Nanobody variants against Replication factor A protein 3

The target is Replication factor A protein 3 from Petrosaviidae: MDTSSPAAIVNGEILNKFVGRRVRTVVQVQRNEGGMVFGQSTDGHQLTIKSAMDIPVSHFMEVYGIAEHNQTIRAEVCTDFGPNFDAKAFDGLCKLANDKFKHLFL

The starting binder is a nanobody, numbered sequentially along its chain: QLQLVESGGGLVQAGGSMRLSCAASRNILVDSVGWHRQAPGKQRELVAKIVLGLIGYADSVKGRFTISRDNTKNTVYLQMNSLKVEDTAVYYCAAFDVTSRTLYWGQGTQVTVSS

Predicted structure:
């Protein structure tokens, strides 16, 4: 699947503004259950990822998919970023990508 | 301060393949990392970029070049296939550090495509 298509880069704080739209975000995995991942966004919100691949607990997973209600994303592509990820820098990226500097990333 | 070191350049015949590497001094997953090239007498141009899972290419290289990243090695690659003489250039790795808002450049690696 081509993940280079337009998608909003979001964290948990703004995810609900993108319901029905394609998003890209990062979650730290807390639990895997039957194609679902339960995890925490970089800014501390609880997210549910449907159609996810099994990613080790405590790893950070990038999710590219369709935002749904109730802090849920239906994944199209998941990527394992491993246990070390700069969550604070990601939140900074979200601000840049959704503000006047978006042309540097899109 | 972020340091970037390119490698993998050299001489290759037209139609051939080559892979460039850009090793970073720290994790660059959230940085916008790109390959640029500068042919003699021309301005430096963006060839490919990657940030998280977002990838973009210049039209002149689409379908021939592939950018990728190995996060365990803090390294970004450029796989160049079906090389043409006009691909001859010095290739530079660049990374935009989102925290400091600073663009860092490597020293460059020469790619020469012979007919």
């Amino acid at each position: 699947m081509d993940t280079s298509s337009p998608a909003a880069i979001v964290n948990g704080e703004i995810l609900n503004k993108f319901v029905g739209r394609r998003v890209r975000t990062v979650v730290q995995v807390q639990r895997n259950e039957g194609g679902m991942v339960f995890g925490q966004s970089t800014d501390g919100h609880q997210l549910t990822i449907k159609s996810a691949m099994d990613i080790p607990v405590s790893h950070f997973m990038e999710v590219y998919g369709i935002a749904e209600h109730n802090q849920t994303i239906r994944a199209e592509v998941c990527t394992d970023f491993g246990p070390n990820f700069d969550a604070k820098a990601f939140d900074g990226l979200c601000k840049l990508a959704n503000d006047k500097f978006k042309h540097l990333f899109l | 301060q972020l340091q970037l070191v390119e490698s993998g350049g050299g001489l290759v015949q037209a139609g051939g393949s080559m892979r460039l590497s850009c090793a970073a001094s720290r994790n660059i997953l959230v940085d916008s990392v790109g390959w640029h090239r500068q042919a003699p007498g021309k301005q430096r141009e963006l060839v490919a970029k990657i940030v998280l899972g977002l990838i973009g290419y210049a039209d002149s290289v689409k379908g021939r070049f592939t950018i990728s990243r190995d996060n365990t090695k803090n390294t970004v690659y450029l796989q160049m296939n079906s090389l043409k003489v006009e691909d001859t250039a010095v290739y530079y790795c660049a990374a935009f550090d989102v925290t400091s808002r600073t663009l860092y450049w490597g020293q460059g690696t020469q790619v020469t495509v012979s007919s």

All structures and outcomes described here are computed predictions that have not been checked by measurement.

What happens when Leu52Asn is made in the binder's CDR2? The mutant ranks lower than the starting sequence, which stays the parent. Leu52 rests against the target's Ile9, Phe81, Phe90 and Leu93, whereas the asparagine mutant cannot be placed reliably. A polar amide is probably a poor partner for this oily patch.

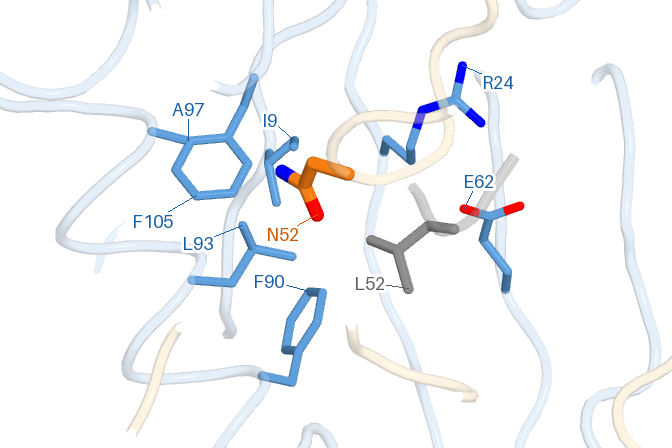
Leu52Asn laid onto the parent's pose, with the old side chain gray, the new one orange and target residues, including Ile9, Phe90 and Leu93, blue. Each close-up shows one of several predicted models, with close polar atoms joined by dashes; only those that persist from model to model count as bonds in the text.

How does the binder fare with Ser32Pro in CDR1 and Ile55Leu in CDR2? Predicted affinity rises, and both mutations enter the parent sequence. Ser32 touches the target's Phe105, and proline keeps that contact while adding Leu93. Its nonpolar ring may suit these neighbors and stiffen the loop. Neither residue at binder position 55 makes a lasting contact, but this mutant alone cannot apportion the credit.

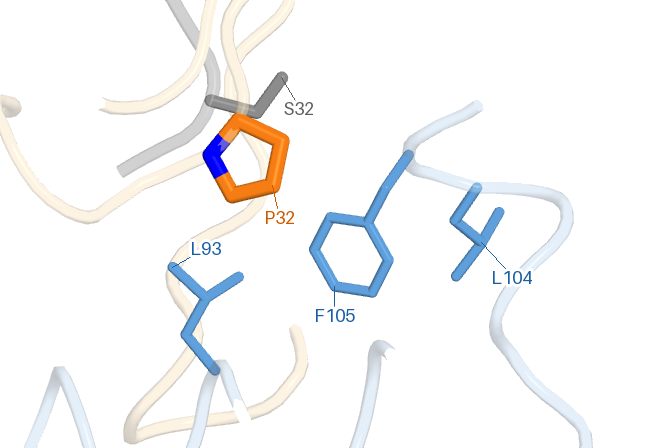
Ser32Pro beside target residues Leu93, Leu104 and Phe105.

What comes of pairing Lys49Arg in CDR2 with Val98Leu in CDR3? The pair ranks worse than the parent sequence and is dropped. Lys49 hydrogen bonds to the target backbone at Phe105 and Leu106, while arginine keeps only the bond to Phe105. Val98 touches the target's Ala89, Leu93 and Leu96, and leucine loses Leu96. Either mutation could be responsible, and new contacts from the binder's Val51 and Phe96 do not compensate.

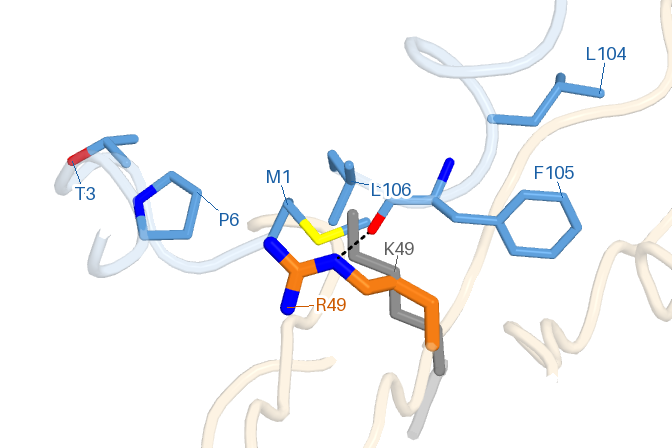
Lys49Arg with target residues including Met1, Phe105 and Leu106.

Does Ala58Val in CDR2 make a difference? Predicted affinity is essentially unchanged, so alanine stays. Ala58 only grazes the target's Met1, and valine has no consistent partner, as might be expected at the edge of an interface. The binder's Lys49 also loses its hydrogen bond to the backbone of target Phe105, at no evident cost.

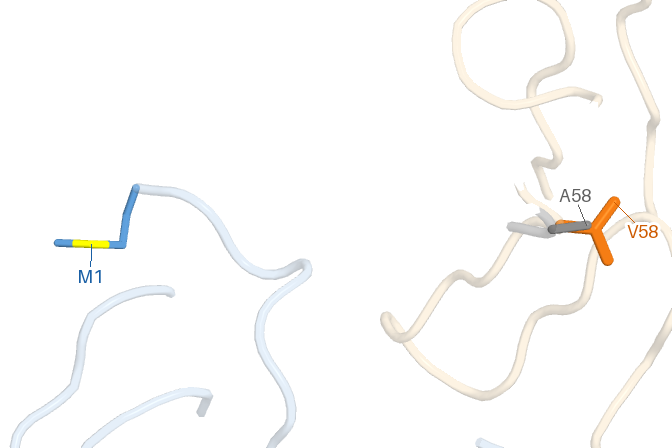
Ala58Val near the target's Met1.

What if Gly56Tyr accompanies Ala58Val in CDR2? This mutant ranks about level with the parent sequence, and neither mutation is kept. Gly56 and Ala58 each brush the target's Met1, while their replacements settle against nothing on the target. The added bulk seems to be tolerated without being used.

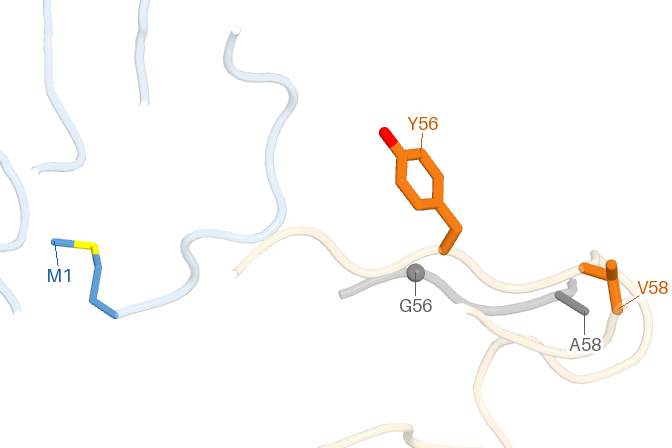
Gly56Tyr and Ala58Val near the target's Met1.

What does Val98Leu do on its own? Predicted binding is weaker, and valine is retained. Leucine again touches the target's Ala89 and Leu93 but loses Leu96. The binder also shifts, and its Val51 meets target Phe105. The shorter valine appears to fit better against this helical surface. This mutation could account for the earlier loss alongside Lys49Arg, which leaves the effect of arginine unknown.

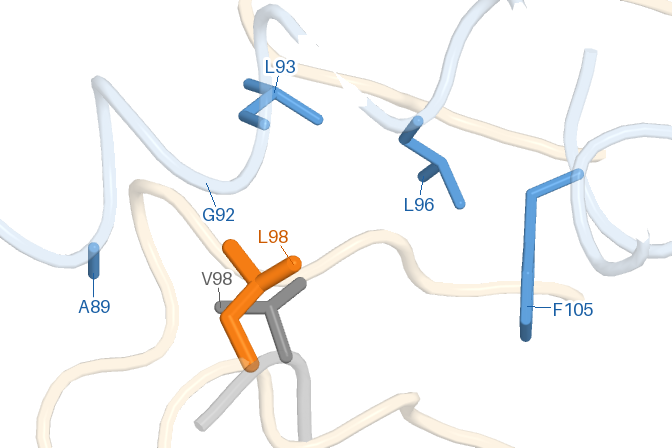
Val98Leu with target residues including Ala89, Leu93 and Leu96.

How do Gly53Val in CDR2 and Arg101Leu in CDR3 perform together? They rank lower, and both are discarded. In the parent sequence, the backbone of Gly53 hydrogen bonds to the target's Glu62, and Arg101 lightly touches the target's Leu96 and Phe101. The mutant has no dependable modelled position. A purely nonpolar side chain may be unwelcome beside the charged Glu62, but removing the arginine could also matter.

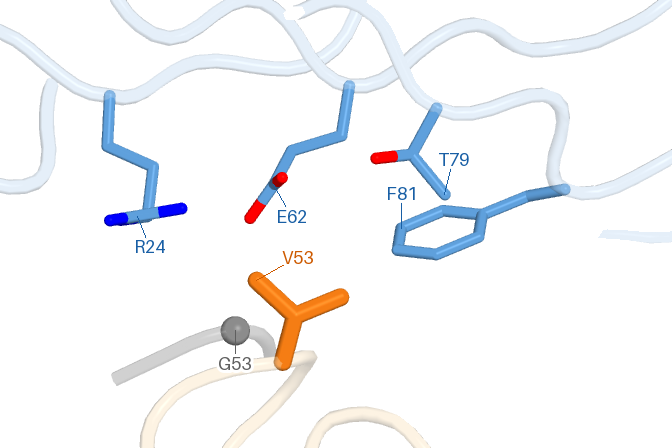
Gly53Val among target residues Arg24, Glu62, Thr79 and Phe81.

What follows when Pro32Ser restores the CDR1 serine and Leu52Trp is made in CDR2? Predicted affinity falls sharply, so the parent sequence stands. Pro32 had touched the target's Leu93 and Phe105, and Leu52 its Arg24, Phe81, Phe90 and Leu93. No trustworthy arrangement emerges for the mutant. Tryptophan may be too large for the leucine's place, though its effect cannot be separated from the loss of proline.

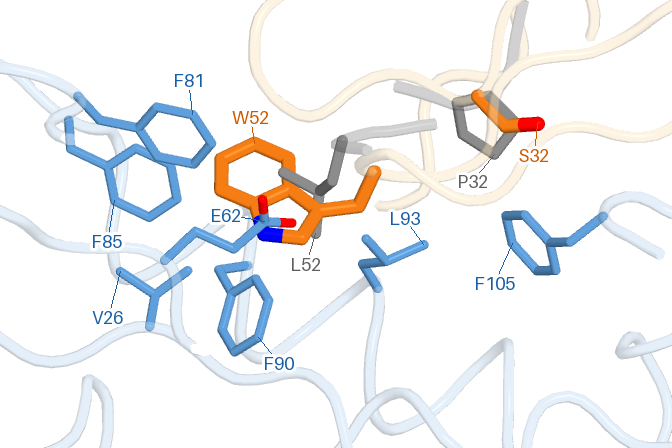
Leu52Trp and Pro32Ser laid onto the parent's pose, with target residues including Phe81, Phe90, Leu93 and Phe105.

What is the effect of Leu55Ile, which returns this CDR2 position to its starting residue? The mutant ranks higher and becomes the parent sequence. Leucine has no regular contact, and isoleucine only skims the target's Ser4, so the contacts hardly explain the gain. The parent now differs from the start by Ser32Pro alone, which shows that the proline is favorable by itself.

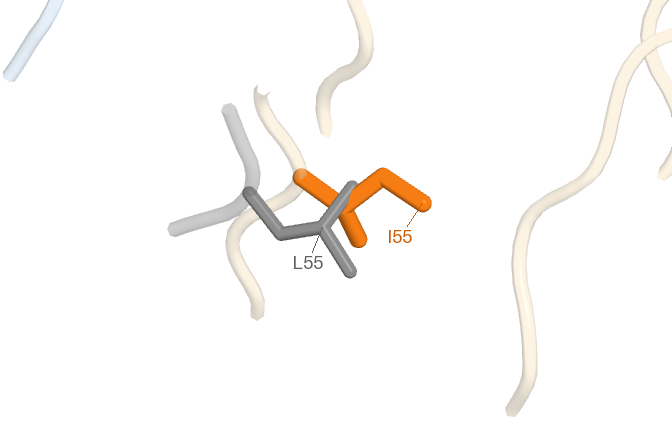
Leu55Ile, with no target residue close enough to be drawn.

Where does Leu54Met in CDR2 leave the binder? Predicted affinity decreases, and leucine stays. Leu54 lies against the target's Arg24. Methionine keeps that contact and reaches the target's Ile9 and Phe105, while the binder's Leu52 also picks up Arg24. These added contacts do not explain the decline, although holding a flexible methionine in place may carry a cost.

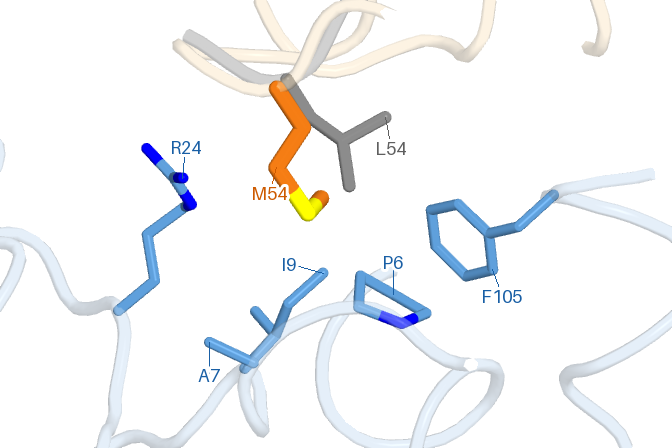
Leu54Met with target residues including Ile9, Arg24 and Phe105.

How does Lys49Gln in CDR2 compare with the parent sequence? It ranks worse and is not kept. Lysine hydrogen bonds to the target backbone at Phe105 and Leu106, whereas glutamine bonds to it at Leu104 and Leu106 and leans on Phe105. The binder moves, separating its Leu52 from target Phe85 and its Arg101 from target Leu96. Lysine's reach and positive charge may be a better match for the end of the target chain.

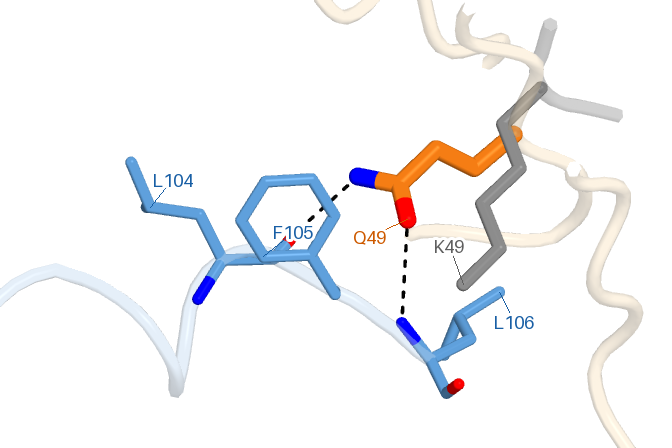
Lys49Gln beside target residues Leu104, Phe105 and Leu106.

What does Leu52Tyr bring to CDR2? Predicted binding is much weaker, so leucine remains. Leu52 nestles among the target's Phe81, Phe85, Phe90 and Leu93. Tyrosine trades Phe81 and Phe85 for Ile9, Arg24 and a hydrogen bond to Glu62. As the binder shifts, its Leu29 also leaves Phe81 and Phe85, and its Val51 leaves Leu93. New contacts near the target's C-terminus do not make up the difference. Taken with the asparagine and tryptophan mutants, this suggests a site suited to a nonpolar side chain of moderate size.

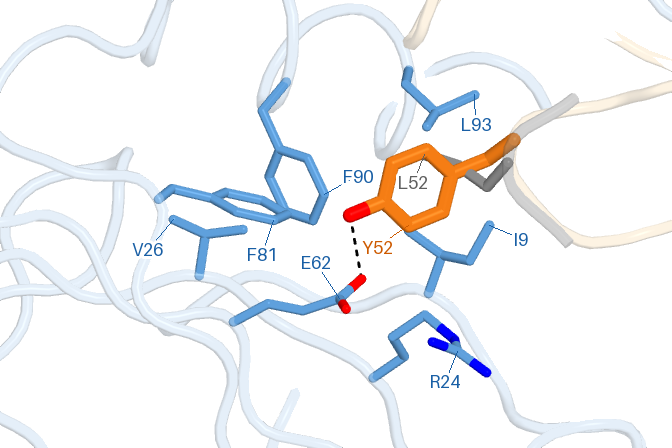
Leu52Tyr, with the old binder laid onto the new pose, among target residues including Arg24, Glu62, Phe81 and Phe90.

How does the binder respond to Val30Ser in CDR1? It ranks far lower, and the mutation is set aside. Valine sits against the target's Phe85, Ala89 and Phe90, while serine reaches only Ala89. The small polar side chain probably leaves the aromatic rings poorly covered.

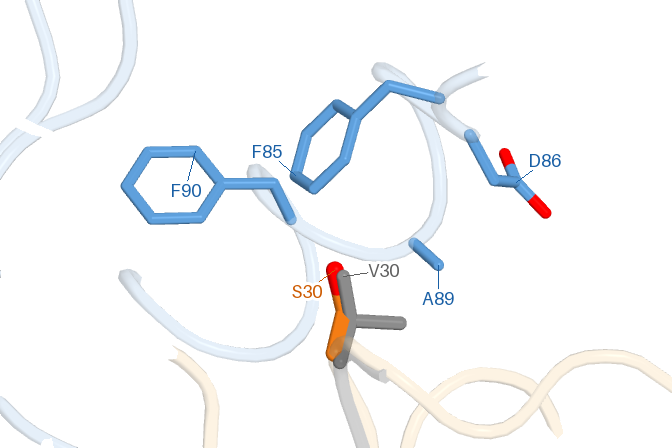
Val30Ser with target residues Phe85, Asp86, Ala89 and Phe90.

What happens with Gly53Thr in CDR2? Predicted affinity increases greatly, and the mutant becomes the parent sequence. Threonine preserves glycine's backbone hydrogen bonds to the target's Thr3 and Glu62. Its side chain adds hydrogen bonds to Thr3, Arg24 and Glu62 and fits against Glu62, Thr79 and Phe81. The backbone of the binder's Ile55 also gains a bond to target Ser4. Threonine seems to fill a space while satisfying the polar groups around it. Valine has a similar shape without the hydroxyl, which may explain its poorer showing, though it was tried only with Arg101Leu.

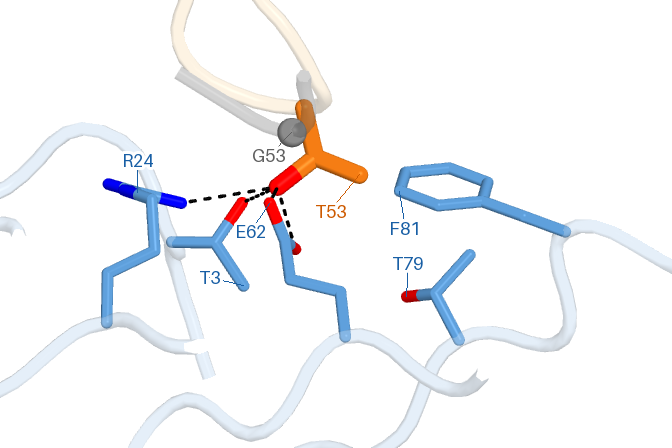
Gly53Thr among target residues Thr3, Arg24, Glu62, Thr79 and Phe81.

Does Lys49Met in CDR2 alter the ranking? The mutant ranks lower, and lysine is kept. In this parent, Lys49 makes only glancing contact with the target's Phe105 and Leu106, and methionine does the same, so the contacts offer no explanation. Both methionine and glutamine remove a positive charge, which hints at an attraction to the target's C-terminus.

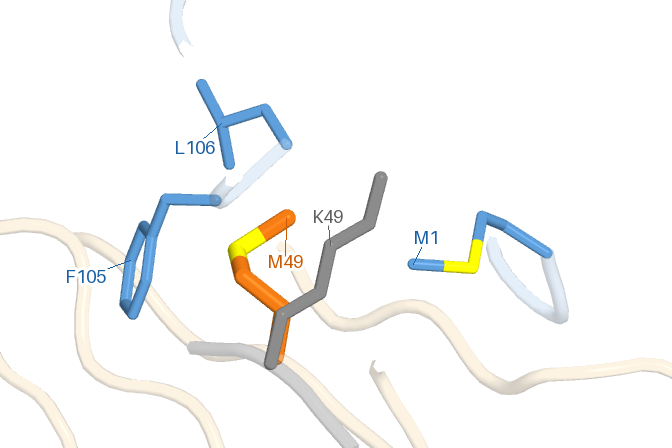
Lys49Met near target residues Met1, Phe105 and Leu106.

What results from Pro32Tyr in CDR1? Predicted affinity falls, leaving proline in place. Pro32 touches the target's Leu93, Phe105 and Leu106. Tyrosine keeps Phe105 and gains Leu104 but gives up Leu93 and Leu106. Like serine, it misses Leu93, so proline's advantage may lie in bridging the target's helix and its terminal loop.

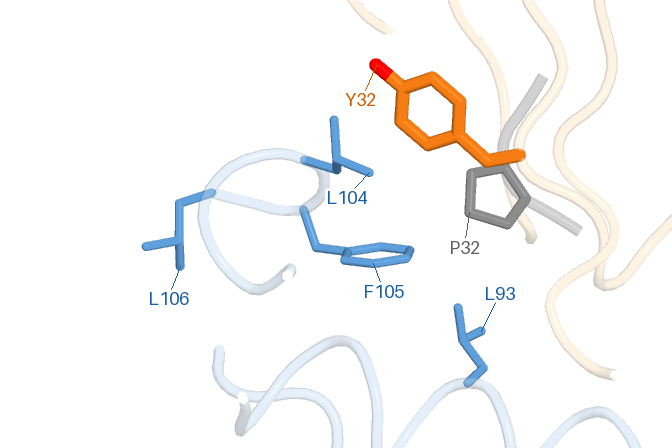
Pro32Tyr with target residues Leu93, Leu104, Phe105 and Leu106.

How does Phe96Tyr in CDR3 fare? Predicted binding is about the same, and the parent sequence keeps phenylalanine. Both rings touch the target's Leu96. Tyrosine also reaches target Phe105, and the binder's Val98 gains contact with target Gly92. The site appears to accept the hydroxyl without benefiting from it.

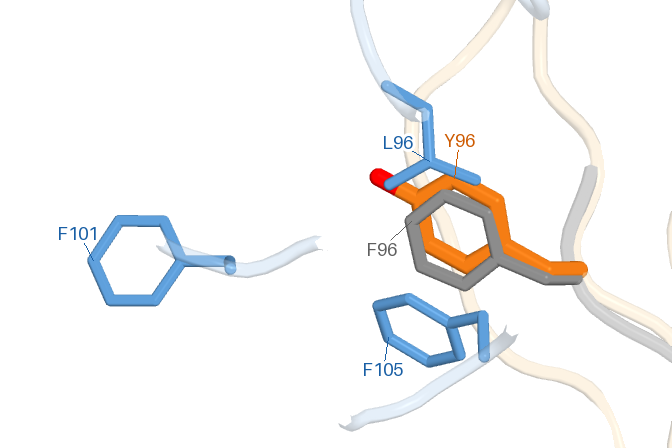
Phe96Tyr beside target residues Leu96, Phe101 and Phe105.

What does Thr53Tyr do in CDR2? The mutant ranks far worse, so threonine stays. Thr53 hydrogen bonds to the target's Thr3, Arg24 and Glu62, whereas the tyrosine mutant cannot be positioned with any certainty. Tyrosine also has a hydroxyl, but its large ring probably crowds the site and carries that group past its partners.

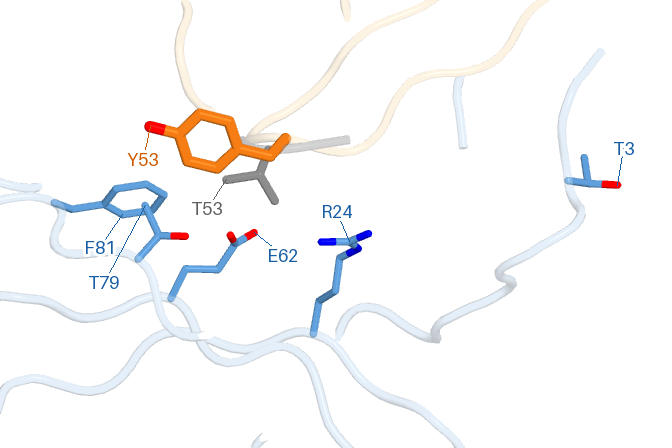
Thr53Tyr with target residues Thr3, Arg24, Glu62, Thr79 and Phe81.

The best design overall carries Ser32Pro and Gly53Thr, ranks far higher than the start and has a confidently predicted interface: QLQLVESGGGLVQAGGSMRLSCAASRNILVDPVGWHRQAPGKQRELVAKIVLTLIGYADSVKGRFTISRDNTKNTVYLQMNSLKVEDTAVYYCAAFDVTSRTLYWGQGTQVTVSS

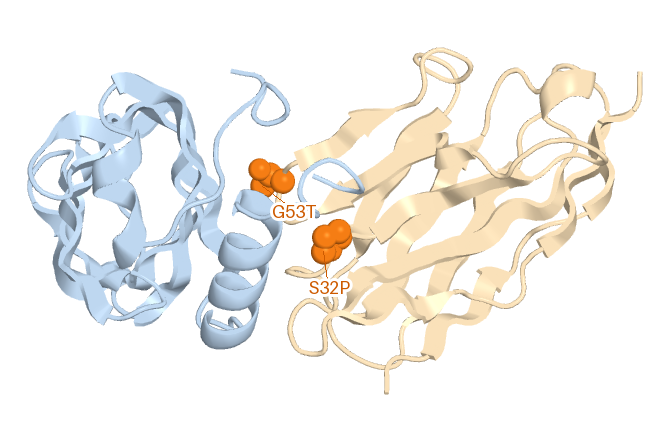
The whole final complex, with the target pale blue, the binder pale orange and the side chains from Ser32Pro and Gly53Thr as orange spheres.

The predictions favor a binder that covers the target's Phe81, Phe85, Ala89, Phe90 and Leu93 with modestly sized nonpolar side chains. The binder's Leu29, Val30, Val51, Leu52 and Val98 share this work, with large losses seen when Val30 becomes serine or Leu52 becomes tyrosine. At binder position 32 they favor proline, which spans the target's Leu93 and Phe105. At position 53 they favor threonine, whose small side chain offers a hydroxyl to the target's Thr3, Arg24 and Glu62. In supporting roles, the binder does best with lysine at 49, leucine at 54 and isoleucine at 55, while positions 56, 58 and 96 tolerate the mutations tried.

The predictions argue against small polar residues at binder positions 30 and 52, large aromatic rings at 32, 52 and 53, longer side chains at 54 and 98, and removal of the charge at 49. They favor a close match of size and polarity over added contacts alone.